# Reshaping a minibinder against pyridoxamine 5'-phosphate oxidase

The surface covered by the binder on pyridoxamine 5'-phosphate oxidase from Bacillales combined one face of a helix with several neighboring loops. It offered nonpolar side chains, including exposed proline and aromatic rings, bordered by lysines. The binder was a helical protein of 91 residues. All structures and outcomes here came from computational prediction, and none was measured in an experiment.

Target sequence: MMTTTEFDFTQIFADERLGFLSTIHKESGAIQKNAVSWIYGYKPKVLRVAVSTKSDIVSNIESNANVNFSFFYNKSIVSFQNKARILTKKMPGVPFPLTLIELSTDELHDIMFYGAEIAQEPVYKKTYNIEAAKKLDKQVYASMALSEEEMEAAKE

Starting binder sequence: SEEEEAMEESYDNALAVLAYLQQQGSDLQIELKGIFEKLKEAYDAGDYEAYAEAGEELAATLEENLEEFFSDEDADEEDIEEFLSAFRVNN

Predicted structure:
């Protein structure tokens, strides 16, 4: 398994990129994996993910903070493990409950099998109202970019 | 104007909720279709009274479907009221 310490999440996730978050189900102990779309590079080694507050992801992390995050990168597939930190279960500036999760890592693990590389990174498209999607994304990404001090000040 | 700003903020929130429900594959988006059509028509016309009426209708329907947004453990009366107020333009 190859590892890299030379990466910058602010650049990797400057554009939309498919990511996968693995959590441990609070009742069964099974590994659950979800594709997530709201991914923000907060600092070079710090990543933020926004998910529905009612989703199993939130309750799983509250029960067991150990997660794995994986994504396509550098003609490969990379992952890291982290103790996820829930920053808030009510992101400011979004009109319904979303949970902001912060992940950090000093290294990425290359999990691609030997003798191959990713020829083309997958892209996805939204199959619902584009105008509505833009409004939601704008609110969510603006909220994800707040410092913890700014986020605390926005609470009332 | 204050009315135009309130409608714009409320309409942005309404579109965000629609996108969220569509992203979740929720049948609630289908139930809300007529209300969203009223909101859009009133917003495009700049009709504050029609908009306010449709916004109240949206908030009332969302209140009947809170399980789409809140878990039982996270359902707080203050948070619910803040949620519903995001779609209204009247104080």
């Amino acid at each position: 398994m190859m590892t890299t310490t030379e990466f910058d999440f602010t650049q990797i996730f400057a554009d939309e990129r498919l990511g996968f978050l693995s959590t441990i189900h609070k009742e069964s102990g099974a590994i659950q994996k979800n594709a997530v779309s709201w991914i923000y590079g907060y600092k070079p080694k710090v990543l933020r993910v926004a998910v529905s507050t009612k989703s199993d992801i939130v309750s799983n992390i509250e029960s067991n903070a150990n997660v794995n995050f994986s994504f396509f990168y550098n003609k490969s597939i990379v992952s890291f493990q982290n103790k996820a930190r829930i920053l808030t279960k009510k992101m400011p500036g979004v009109p319904f409950p979303l949970t902001l999760i912060e992940l950090s890592t000093d290294e990425l693990h290359d999990i691609m099998f030997y003798g191959a590389e990713i020829a083309q990174e997958p892209v996805y498209k939204k199959t619902y109202n584009i105008e509505a999607a833009k409004k939601l994304d704008k609110q969510v990404y603006a909220s994800m970019a707040l410092s913890e001090e700014e986020m605390e000040a926005a609470k009332e | 104007s204050e009315e135009e700003e309130a409608m714009e903020e409320s309409y942005d929130n309404a579109l965000a909720v629609l996108a969220y429900l569509q992203q979740q594959g929720s049948d609630l988006q289908i139930e809300l279709k007529g209300i969203f059509e009223k909101l859009k028509e009133a917003y495009d016309a700049g009709d504050y009274e029609a908009y306010a009426e449709a916004g109240e209708e949206l908030a009332a329907t969302l209140e009947e479907n809170l399980e789409e947004f809140f878990s039982d453990e996270d359902a707080d009366e203050e948070d619910i009221e803040e949620f519903l107020s995001a779609f209204r333009v009247n104080n």

The binder's helix 1 lay across the target's helix, around A132, K135 and L136. Together with helix 4 and a binder loop, it also surrounded the target's loop residues P95, F96 and P97. Each candidate carried one substitution in the template, meaning the best design so far, and was compared with it.

## Helix 1 and the loop before helix 4

The first candidate, A16R, ranked far worse than the template. The binder's A16, in helix 1, had nestled against the target's P95 and L136. With arginine there, no reliable arrangement of the complex emerged, so there were no new contacts to inspect. A long, charged side chain probably could not fit a nonpolar site occupied by a single methyl group.

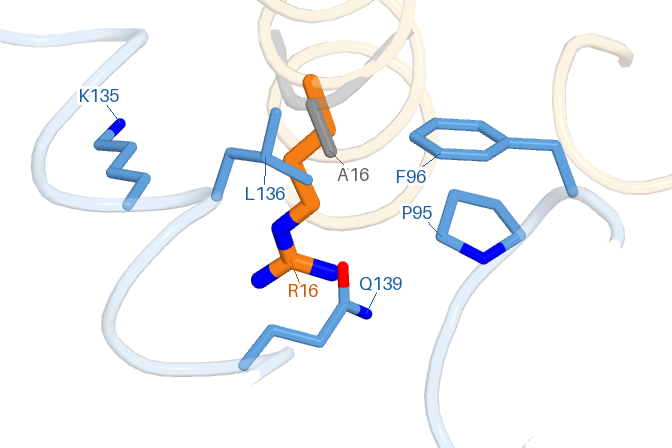
A16R near the target's P95, F96, K135, L136 and Q139, with the old side chain in gray, the new one in orange and target residues in blue. These views use one predicted model apiece and draw its polar contacts as dashes; some don't hold up in repeat predictions, and the text doesn't count them.

L15F, one position earlier, left the ranking about unchanged. Leucine had touched the target's E131, A132 and K135, and phenylalanine kept A132 and K135. The binder's Y11 now reached K135, while its D12 lost packing against that lysine and its A16 against P95. The site seemed to accept a larger nonpolar group without benefiting, so leucine stayed.

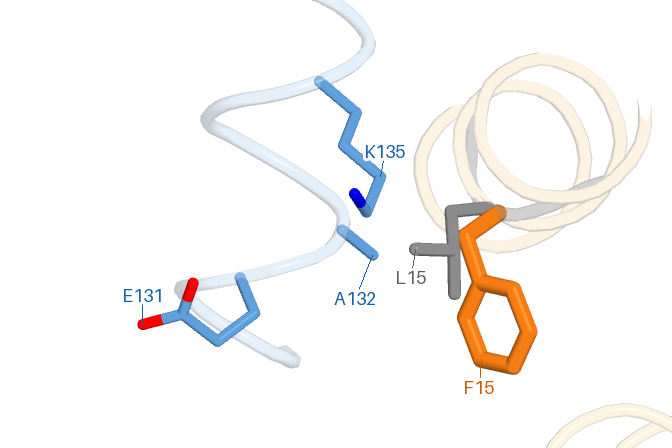
L15F beside the target's E131, A132 and K135.

In the binder's loop, F69M was predicted to destabilize the complex. F69 had rested against the target's F96, whereas methionine only grazed K54, F96 and P97. The binder's F87 also lost contact with P95. A flexible chain was apparently a poor replacement for a flat ring meeting another aromatic ring.

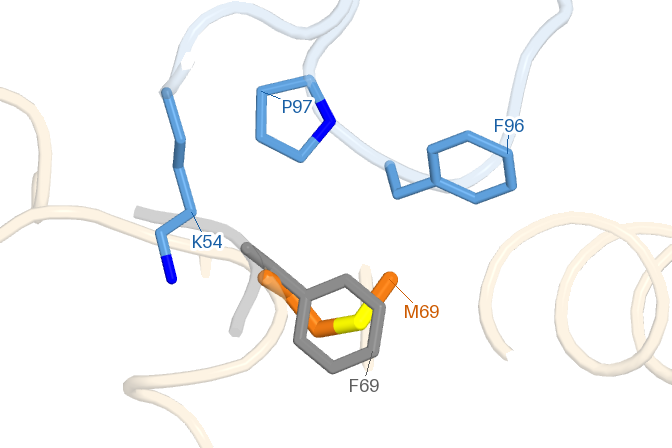
F69M with the target's K54, F96 and P97.

Back in helix 1, A19F ranked far worse. Alanine had sat among the target's Y128, A132 and L136, and the phenylalanine version yielded no trustworthy model of the complex. Although the surroundings were largely nonpolar, they probably left too little room for a ring.

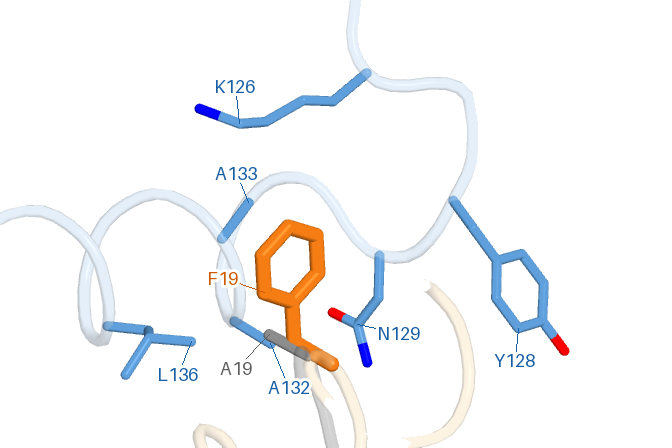
A19F among the target's Y128, N129, A132, A133 and L136.

The loop substitution D74Y made no appreciable difference to the ranking. Aspartate had formed a salt bridge with the target's K89, and tyrosine instead lay against the target's T53. Either the new contact offset the old one or neither mattered much, as is plausible for an exposed charge pair competing with water. The template kept D74.

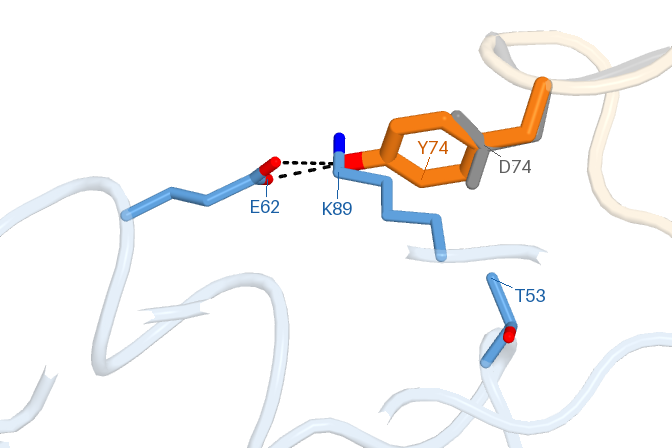
D74Y with the target's T53, E62 and K89.

## Along the face of helix 1

D12W was predicted to destabilize the complex severely. The binder's D12 had both touched the target's K135 and formed a salt bridge with it, but tryptophan retained only the packing. The binder's L15 also came away from E131 and A132, and its F87 from P95. The lost charge pair and the bulk of the new ring may both have contributed.

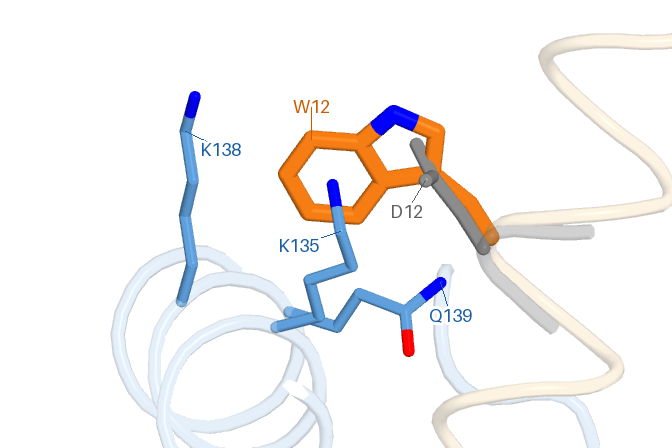
D12W near the target's K135, K138 and Q139.

The next candidate, N13S, ranked below the template. Asparagine had contacted the target's P95 and made a hydrogen bond to its Q139. Serine still touched P95 but lost the bond, and the binder's F87 lost its own contact with that proline. Serine can form hydrogen bonds too, but it was probably too short to reach this partner.

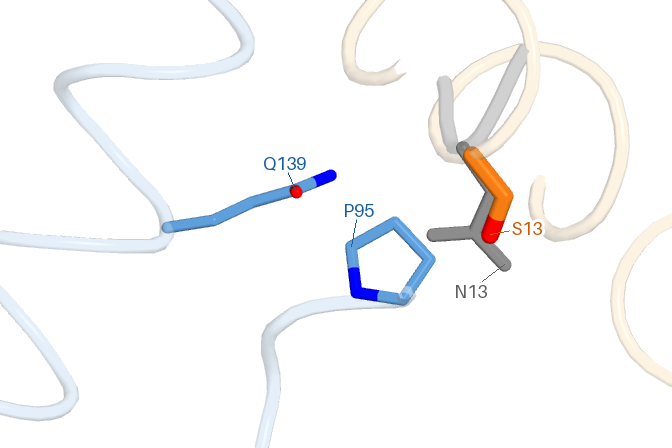
N13S with the target's P95 and Q139.

With L15R, the ranking fell sharply. Of leucine's neighbors on the target, E131, A132 and K135, arginine kept only K135, placing a positive charge close to another. Packing between the binder's D12 and K135 disappeared, as did the hydrogen bond from the binder's Q22 to the backbone of the target's N129. Since the bulky phenylalanine had been tolerated here, charge was a likelier cause than size.

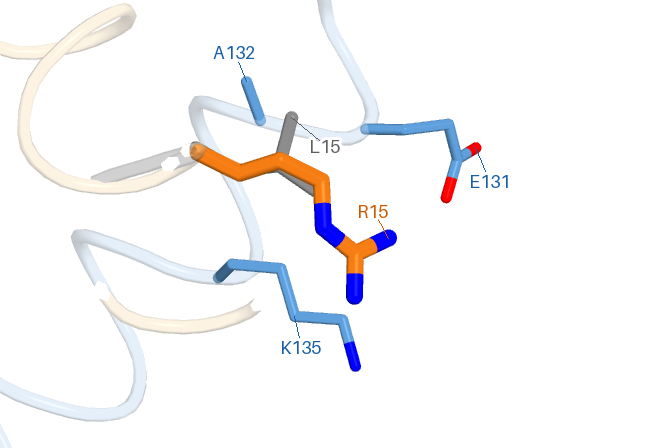
L15R beside the target's E131, A132 and K135.

Farther along the helix, Q23H ranked worse. Glutamine had spanned the target's W38 and Y128, while histidine touched Y128 alone. The shorter, stiffer side chain may have been unable to lie against both aromatic rings at once.

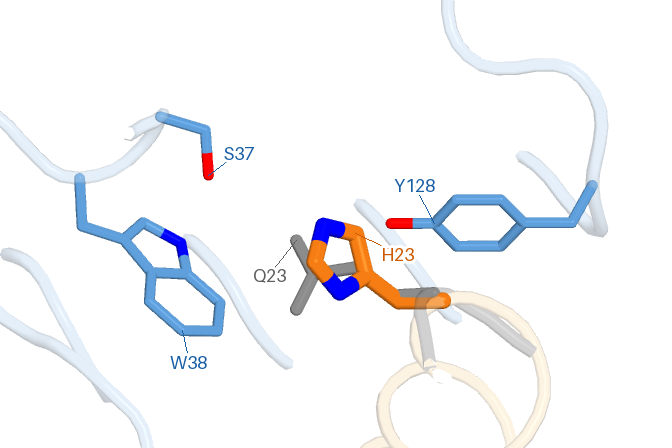
Q23H near the target's S37, W38 and Y128.

## Helix 4, its tail and the middle of helix 1

F83V, in helix 4, was predicted to destabilize the complex. Phenylalanine had covered the target's P95 and F96, and valine reached only F96. New contacts from the binder's F69 to P97 and its A86 to P95 did not make up the difference. This suggested that the site needed the breadth of a ring, beyond being merely nonpolar.

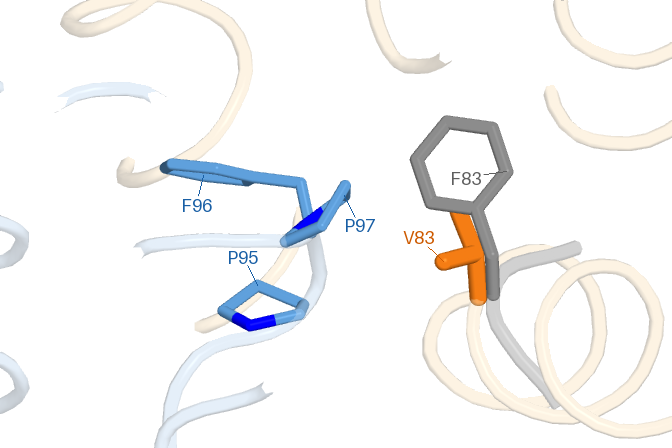
F83V against the target's P95, F96 and P97.

A16T, in helix 1, also ranked worse. Where alanine had met the target's P95 and L136, threonine met K135, L136 and Q139. The binder's F69 gained contact with P97, but its L15 left E131, and its Q22 and E67 lost their hydrogen bonds to N129 and K54. Even a modest enlargement seemed to shift the binder, which fitted the arginine result and pointed to tight space at position 16.

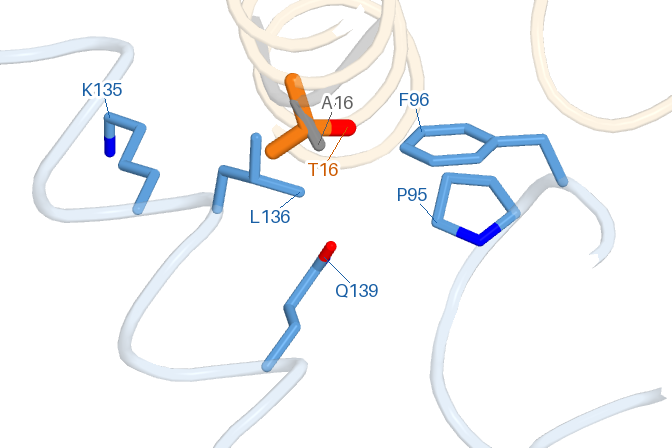
A16T among the target's P95, F96, K135, L136 and Q139.

V89T, in the tail after helix 4, ranked about level with the template and was not kept. Neither valine nor the similarly shaped threonine made lasting contact with the target, so the added hydroxyl had no evident partner there.

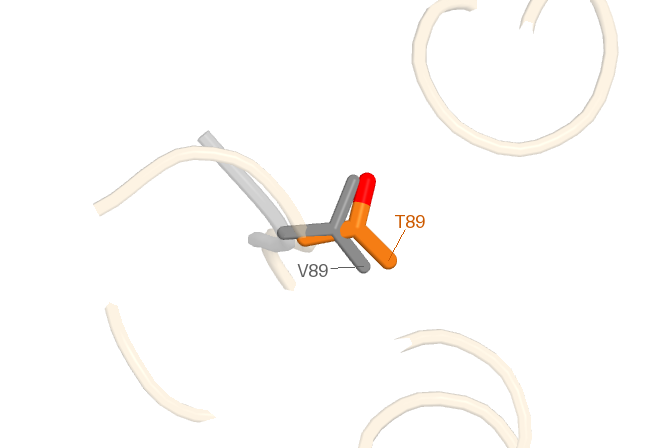
V89T, with no target residue close enough to be drawn.

For A19L, in helix 1, the prediction was a large destabilization. Leucine kept alanine's contact with the target's Y128 but exchanged A132 and L136 for A133. The binder's N13 lost its bond to Q139 and its L15 left E131 and K135, although its F69 gained P97. As with phenylalanine, the likely problem was bulk that kept the two helices from lying close together.

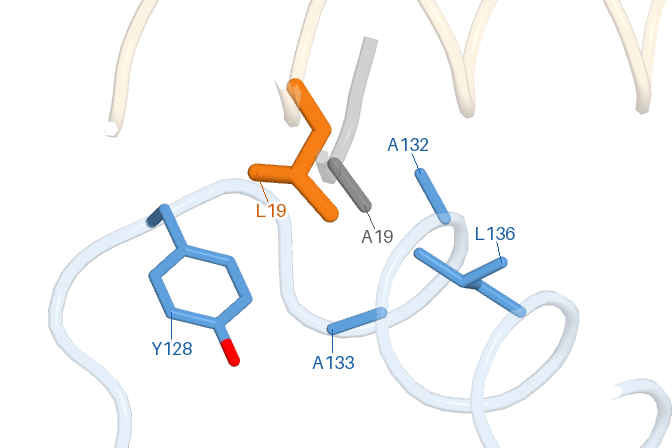
A19L with the target's Y128, A132, A133 and L136.

## The binder's loop and the target's P95 to P97

A75P, in the loop before helix 4, ranked better and became the new template. Neither alanine nor proline had a persistent contact with the target, and the binder's neighboring D74 lost its salt bridge with K89. The contacts therefore did not explain the gain. Proline restricts backbone rotation and may have steadied the loop in a favorable shape.

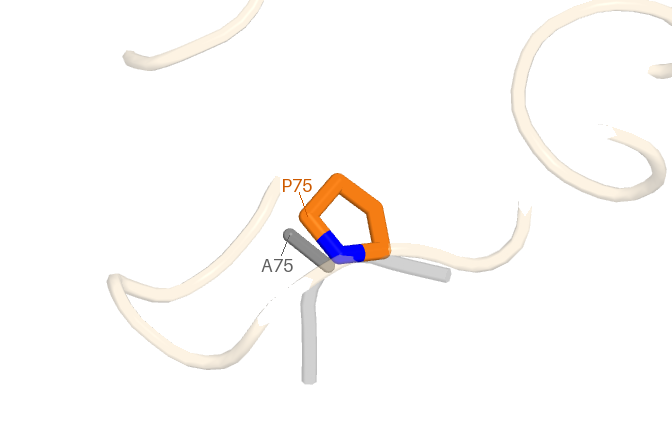
A75P, with no target residue near enough to be shown.

Added to that template, F87Y was predicted to stabilize the complex and was carried forward as well. Phenylalanine, in helix 4, had leaned against the target's P95. Tyrosine preserved this contact and added a hydrogen bond to the backbone of P95. Proline has no backbone NH, so the hydroxyl presumably donated to its carbonyl oxygen, anchoring a ring that was already well placed.

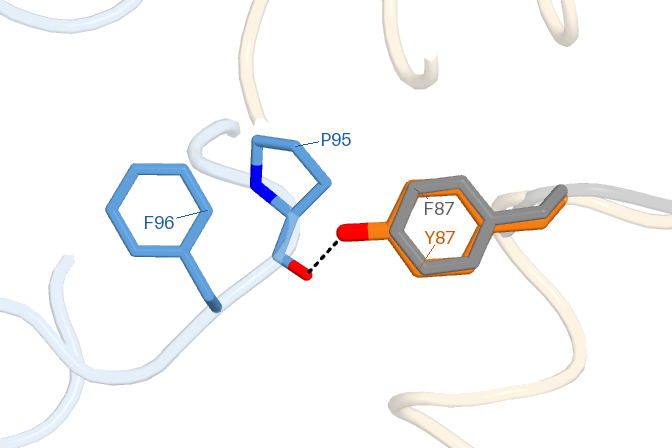
F87Y beside the target's P95 and F96.

F70Y, in the binder's loop, ranked worse than the template carrying P75 and Y87. Both rings lay against the target's P97, and the binder's F69 and A86 gained contacts with P97 and P95, respectively. Those contacts gave no clear reason for the drop. Unlike at position 87, the hydroxyl made no hydrogen bond to the target, and it may have lost access to water without compensation.

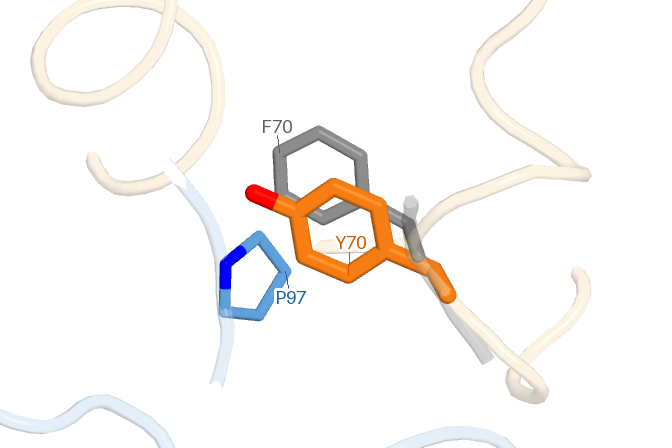
F70Y against the target's P97.

## The resulting interface

The best design combined A75P and F87Y. It ranked far better than the starting binder, and its interface was predicted with confidence.

Final binder sequence: SEEEEAMEESYDNALAVLAYLQQQGSDLQIELKGIFEKLKEAYDAGDYEAYAEAGEELAATLEENLEEFFSDEDPDEEDIEEFLSAYRVNN

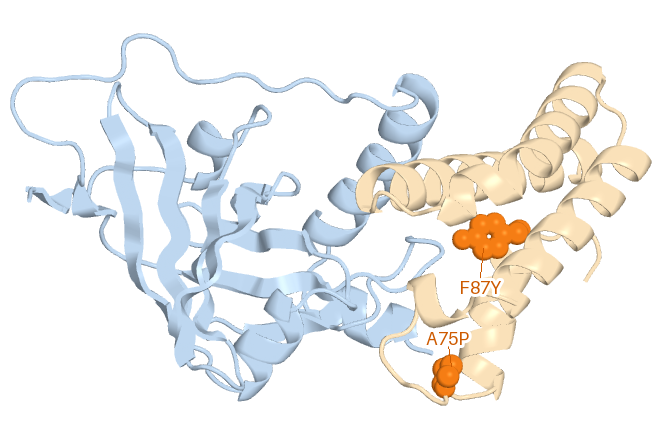
The whole final complex, with the target in pale blue, the binder in pale orange and the side chains that differ from the start as orange spheres.

Against the target's helix, the predictions favored small side chains at binder positions 16 and 19, where alanine outranked every replacement tried, and a nonpolar residue at 15. Around these, they favored aspartate at 12 to pair with the target's K135, asparagine at 13 to reach Q139, and glutamine at 23 to span W38 and Y128. The binder's V17, Y20, Q22, E67 and E82 also contacted the target, but their side chains were not varied.

Around the target's P95, F96 and P97, the predictions favored aromatic rings: phenylalanine at binder positions 69, 70 and 83, and tyrosine at 87, where the hydroxyl had a backbone partner. They also favored proline at 75, away from the target, while the salt bridge from 74 appeared dispensable. The changes they argued against were added bulk at 16 or 19, positive charge at 15, tryptophan in place of the acid at 12, loss of the ring at 69 or 83, and an unpaired hydroxyl at 70.